Mutations in a minibinder against a Pedobacter universal stress protein

Target, a universal stress protein from Pedobacter sp., possibly a single domain: MHKESTIKLIDGKFNATDAAEILFSVLDAKIRFHNIQIMSVSERFNGSTLDHEKRLGELEKSKKLVAALIVQAKNDDCEIVINSTVSLMID

Starting binder: NNIDTSSPPAAKVLAEIGVGIEILAELAREADDPDIKERYLDILMSLIEGLINAESVDELQSAYDSAIEAAEKIPQ

Folding the sequences together gives this model.
């Protein structure tokens, strides 16, 4: 039997400064995690780092996109809407 | 919970909890040792329970901090 629950974490409008703090905190935490995993996996006999390296590339690209959005929101005096949810399923 | 998620302090700690859930799930999935896997899953479930039951930003922060402290005690 599959059960799914969705938890809403963030649903709000933020000025550019607050949005940057939230979004880069998330992206930097994920980048640190994958860097730590790369160091740990590379010490294992048959470990592969390829998945973590791909995720790092995607995260660095995301940081560039977010930075551009923050600059635009500041220049246009616009707020940024952030929505974040966690979906949990027992499989 | 009834925490105002548009508050910047609440939004920041909630974002951190979301990352923690994702990371604990990945650590559990990647663990080879079934005892280590179970420890990560226990921490993950405790963090989710804290998220659901918290009534303040301080309780959210405490739930996150407890999960991180427990995970750091697990050998890598």
């Amino acid at each position: 039997m599959h059960k799914e629950s969705t938890i809403k974490l963030i649903d709000g409008k933020f000025n550019a400064t607050d949005a940057a703090e939230i979004l880069f905190s998330v992206l930097d935490a994920k980048i640190r995690f994958h860097n730590i995993q790369i160091m740990s996996v590379s010490e294992r006999f048959n470990g592969s780092t390829l998945d973590h390296e791909k995720r790092l590339g995607e995260l660095e690209k995301s940081k560039k996109l977010v930075a551009a959005l923050i600059v635009q929101a500041k220049n246009d005096d616009c707020e940024i809407v952030i929505n974040s949810t966690v979906s949990l399923m027992i499989d | 919970n009834n925490i105002d998620t548009s508050s910047p302090p609440a939004a920041k700690v909630l974002a951190e909890i979301g990352v923690g859930i994702e990371i604990l799930a990945e650590l559990a999935r990647e663990a080879d040792d079934p005892d280590i896997k179970e420890r990560y899953l226990d921490i993950l479930m405790s963090l989710i329970e804290g998220l659901i039951n918290a009534e303040s930003v301080d309780e959210l922060q405490s739930a996150y901090d407890s999960a991180i402290e427990a995970a750091e005690k697990i050998p890598q």

All structures and binding changes here are computational predictions, not measurements.

Round 1. L14R and A15V alter the binder's first helix, where Leu14 rests on target Leu9 and Ala15 grazes target Ile10, Ile22 and Val26. Scoring suggests essentially unchanged binding, so the starting design remains the parent. Arg14 keeps the Leu9 contact and hydrogen-bonds to the target backbone at Lys8 and Leu9, while Val15 meets Ile10 and Val26, without evident net benefit.

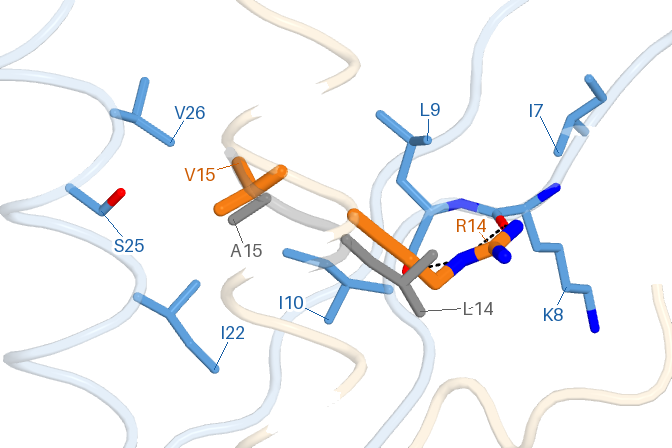
L14R and A15V near target Lys8, Leu9, Ile10 and Val26, with old side chains gray, new ones orange and target residues blue. In every panel, a dashed line is a polar contact in that particular model; only those that persist from model to model count as bonds in the text.

Round 2. I21L changes a first-helix residue lying against Val86 on a target strand. It is likely a setback and is dropped. Leu21 still touches Val86, and contacts with target Phe33 and Ile36 appear elsewhere. These do not explain the decline, though isoleucine's branching may fit better.

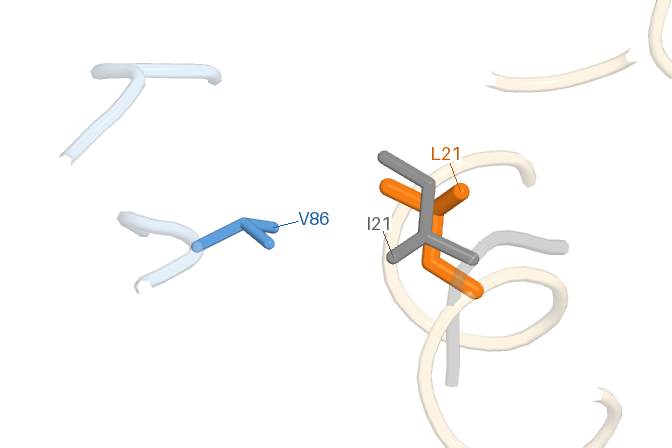
I21L beside target Val86.

Round 3. A15L enlarges the alanine that skims target Ile10, Ile22 and Val26. The variant is predicted to bind about as well as the parent, which stays. Leu15 presses against these residues, so the hydrophobic site appears to accept bulk without rewarding it.

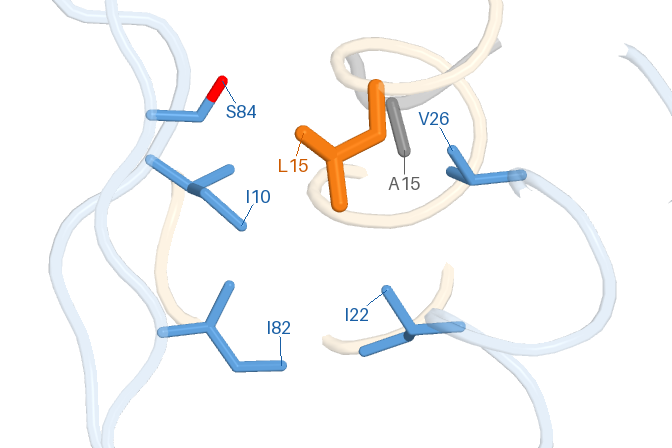
A15L among target Ile10, Ile22 and Val26.

Round 4. E30Q neutralizes a first-helix glutamate hydrogen-bonded to target Gln37. In the model, the variant behaves much like the parent and is not kept. Gln30 only brushes target Gln37 and His52, suggesting that the original bond contributes little.

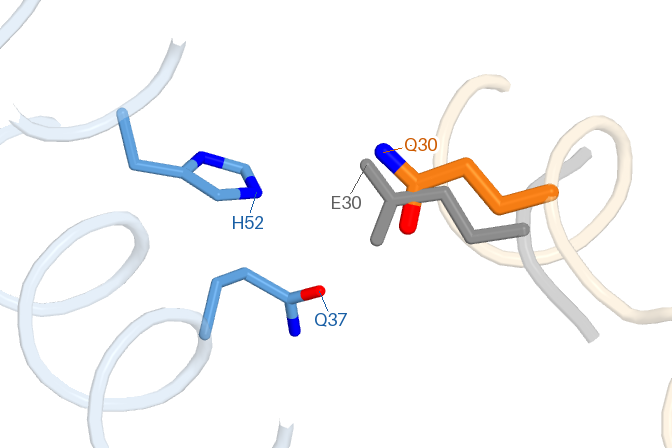
E30Q near target Gln37 and His52.

Round 5. K12I replaces a first-helix lysine that forms a salt bridge with target Glu21. The mutation impairs predicted binding and is dropped. No reliable bound arrangement emerges, so new contacts cannot be assigned, but losing the charge pair is a plausible cause.

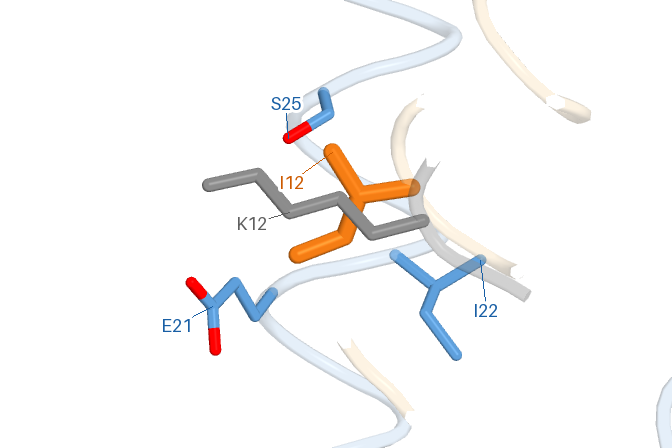
K12I near target Glu21, Ile22 and Ser25.

Round 6. E16L changes a first-helix glutamate that scarcely reaches Ser25 on a target helix. Scoring suggests much better binding, and the variant becomes the parent. Leu16 sits against Ser25. It probably covers this uncharged spot without the cost of stripping water from a carboxylate.

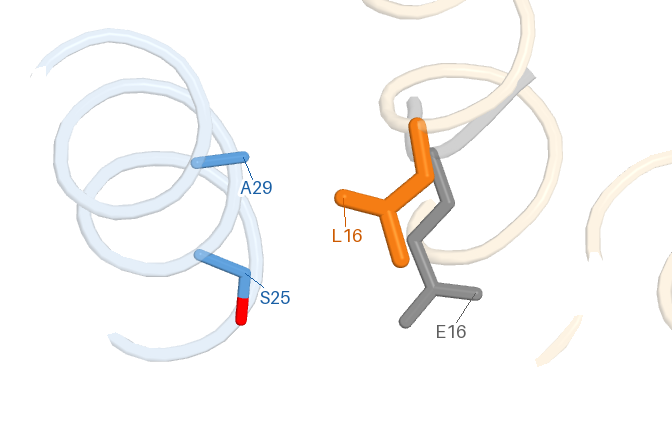
E16L beside target Ser25 and Ala29.

Round 7. E22P and I23L replace first-helix neighbors: Glu22 forms a salt bridge with target Lys30, and Ile23 leans on target Phe33. The pair is likely a major setback and is dropped. Pro22 makes no lasting contact, while Leu23 touches Lys30 and Phe33. The lost bridge and proline's tendency to distort helices could both matter, though neither mutation is tested alone.

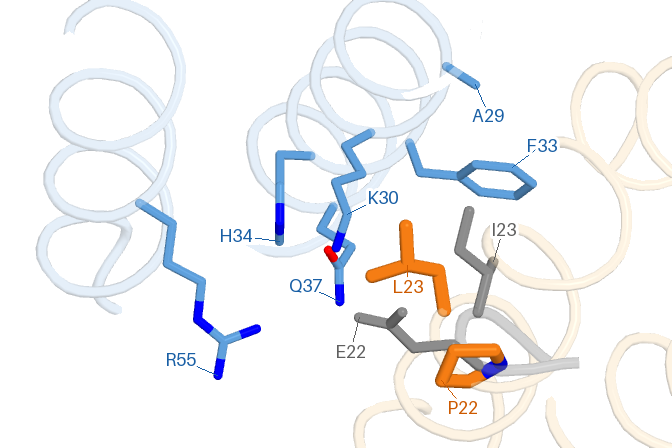
E22P and I23L near target Lys30 and Phe33.

Round 8. T5S removes a methyl group from a residue in the binder's N-terminal loop that grazes target Leu9. The variant is predicted to bind better than the parent and replaces it. Ser5 contacts target Ile10 and hydrogen-bonds to the backbone of target Asp11. The smaller side chain may let the loop settle against this strand.

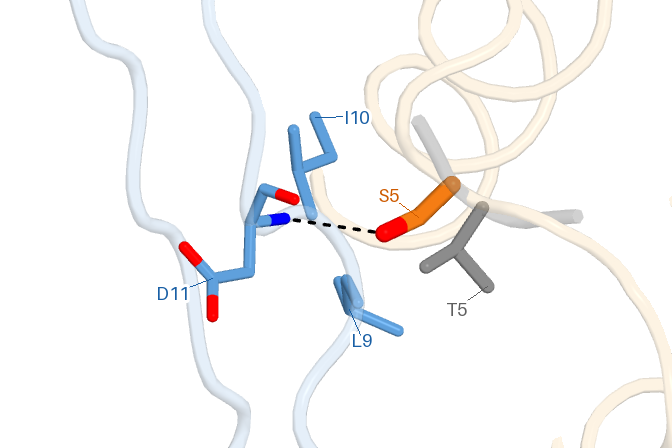
T5S beside target Leu9, Ile10 and Asp11.

Round 9. E26L and Q76Y change first-helix Glu26, which lies against target Phe33, and C-terminal Gln76, which hydrogen-bonds to target Ser40. The variant behaves as a weaker binder in the model and is dropped. Leu26 has no persistent contact, and Tyr76 only skims target Ser40 and Arg44. Either loss could be responsible.

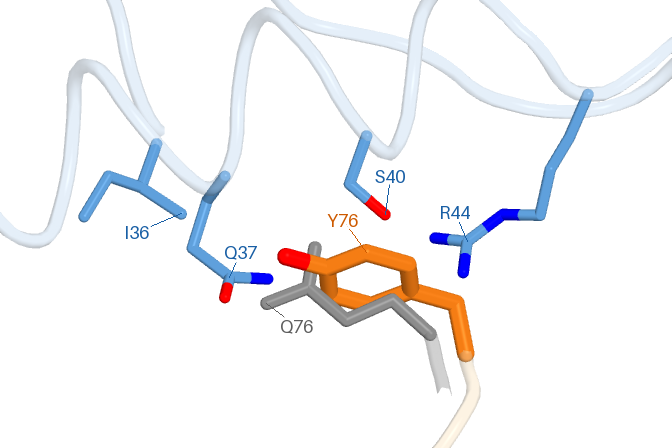
Q76Y near target Ser40 and Arg44.

Round 10. A11V enlarges a first-helix alanine nestled among target Ile10, Phe14 and Ile22. The mutation sharply impairs predicted binding and is dropped. Val11 keeps the same neighbors, but binder Ser5 loses its hold on target Ile10 and Asp11, and Gln76 loses its bond to target Ser40. The pocket seems too tight for valine, which may displace the binder.

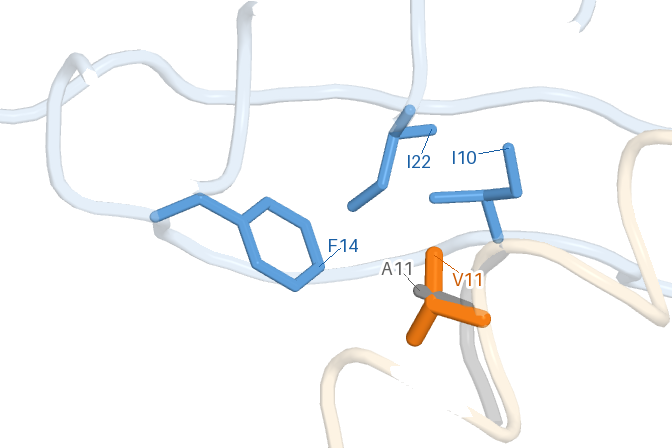
A11V among target Ile10, Phe14 and Ile22.

Round 11. I23L and L27H alter first-helix residues that both rest on target Phe33. Scoring suggests much poorer binding, so the parent stays. Both replacements still touch Phe33, and His27 also reaches target Gln37, but binder Glu26 loses Phe33 and Gln76 loses its bond to target Ser40. Altered fit around the ring may be the cause, with neither mutation singled out.

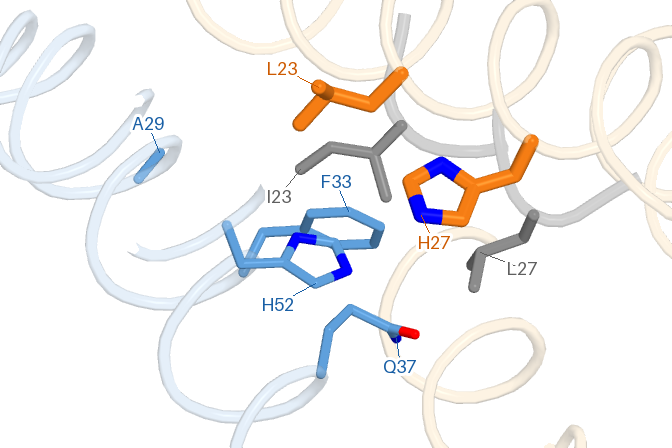
I23L and L27H near target Phe33 and Gln37.

Round 12. S5L and K12Y replace the loop serine bonded to the target's Asp11 backbone and the lysine paired with target Glu21. Together they are likely a setback and are dropped. Leu5 touches target Lys8 and Asp11, bonding to the latter backbone to backbone, while Tyr12 lies on target Ser25. The missing salt bridge fits the decline with K12I, although S5L may contribute.

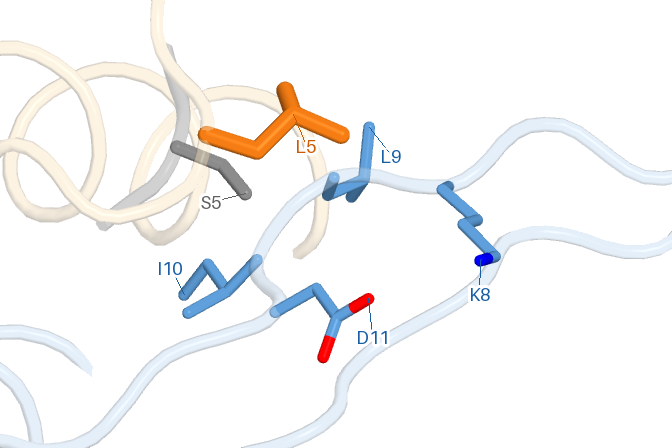
S5L beside target Lys8, Ile10 and Asp11.

Round 13. N1S and S7N alter the N-terminal loop, where Asn1 has no stable target contact and Ser7 just reaches target Phe14. The variant is predicted to outperform the parent, and both mutations carry forward. Ser1 remains free and Asn7 still only grazes Phe14, so the contacts leave the gain unexplained.

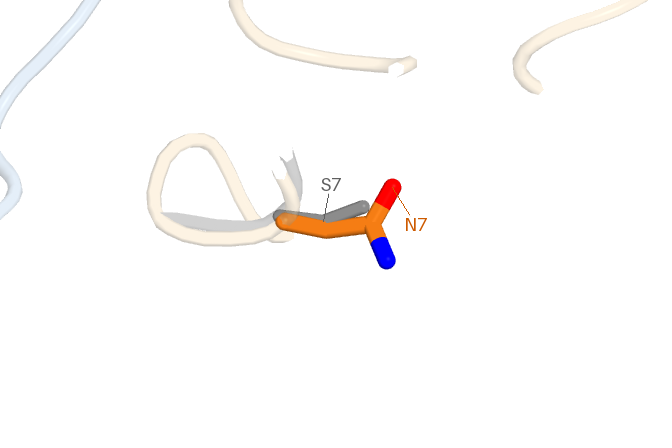
S7N, with no target residue close enough to draw.

Round 14. E22K and I52K replace the glutamate paired with target Lys30 and a second-helix isoleucine lying on target Ile7. The variant behaves as a badly compromised binder in the model and is dropped. Neither lysine holds a target contact, and binder Glu26 and Leu27 lose target Phe33. Repulsion from Lys30 and lost hydrophobic packing are both plausible causes.

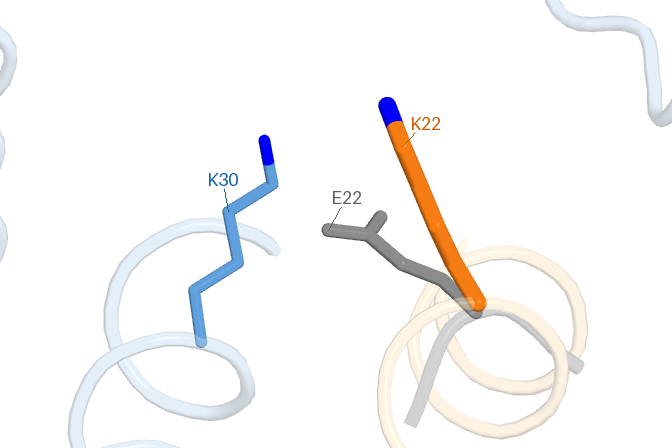
E22K near target Lys30.

Round 15. P8A and L27Q change first-helix residues: Pro8 touches target Phe14 and Asp18, and Leu27 touches target Phe33. The pair has little effect on predicted binding and is not kept. Both replacements retain these partners. Elsewhere, new contacts with target Ile36 and Gln37 may offset those lost between binder Glu26 and target Phe33, and binder Ile52 and target Ile7.

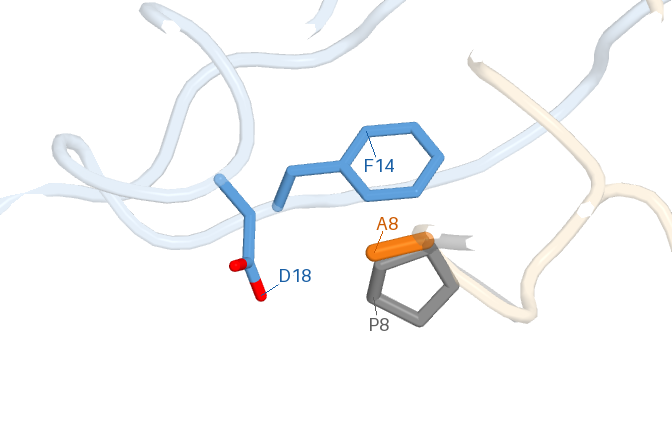
P8A beside target Phe14 and Asp18.

Round 16. I21R and I23Q replace the isoleucines resting on target Val86 and Phe33, respectively. Scoring suggests far poorer binding, and the parent stays. Gln23 keeps Phe33, but Arg21 finds no steady partner, and binder Ser5 releases the target strand. A poor match between arginine and the hydrophobic Val86 site would fit the sensitivity seen with I21L, though I23Q could contribute.

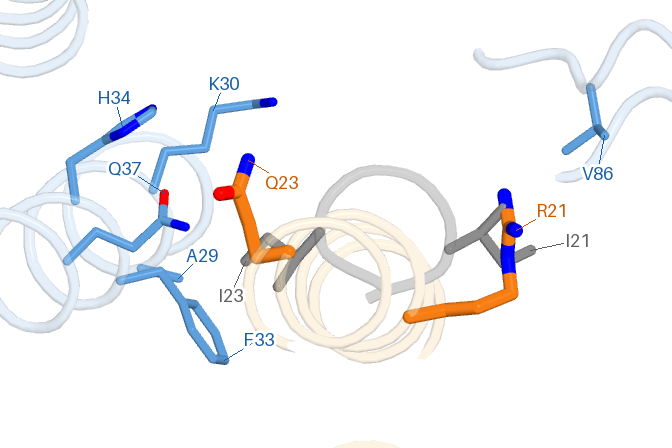
I21R and I23Q near target Val86 and Phe33.

Round 17. I23N and A71K change the isoleucine on target Phe33 and a third-helix alanine with no lasting target contact. The pair is likely an improvement and becomes the parent. Asn23 retains Phe33, and Lys71 has no steady partner. Binder Val19 gains target Ala29, and Gln76 hydrogen-bonds to target Gln37. Both contacts also appear in discarded variants, so the cause remains uncertain.

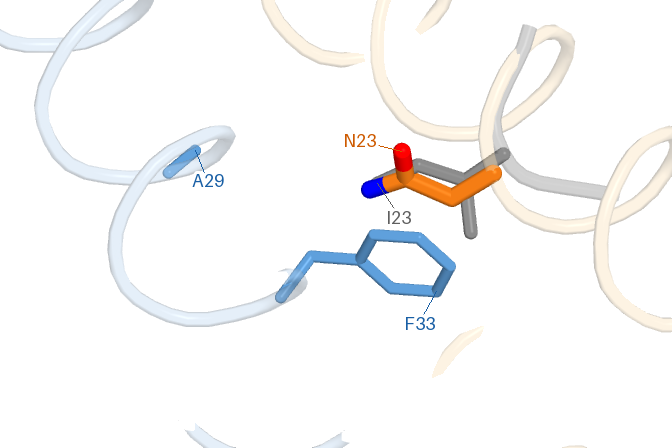
I23N beside target Ala29 and Phe33.

The best design carries N1S, T5S, S7N, E16L, I23N and A71K. It has a confidently modelled interface and is predicted to bind far better than the starting design.

Final binder: SNIDSSNPPAAKVLALIGVGIENLAELAREADDPDIKERYLDILMSLIEGLINAESVDELQSAYDSAIEAKEKIPQ

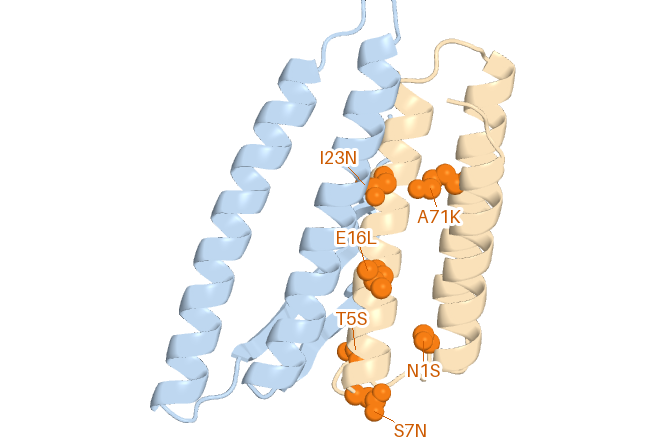
The final complex, with the target pale blue, the binder pale orange and side chains that differ from the start as orange spheres.

The predictions favor a binder that covers the target's hydrophobic surface with closely fitted side chains. On the binder, that means small Ala11 among target Ile10, Phe14 and Ile22, Ile21 on target Val86, and Leu16 in place of an acid at target Ser25. Ser5 suits the target strand at Ile10 and Asp11. Binder Val19, Ile48 and Leu51, never mutated, join Ile52 in covering target Val26, Leu88, Leu9 and Ile7.

The predictions also favor a positive residue at binder position 12 for target Glu21 and, less certainly, a negative one at 22 for target Lys30. Binder positions 23, 26 and 27 cover target Phe33 and need not all be hydrophobic, while 15 and 30 show some latitude. Changes to avoid are valine at 11, leucine at 21 and loss of either salt bridge. Proline within the first helix and positive charges at 21 or 52 also look unfavorable, though that evidence comes only from paired mutations.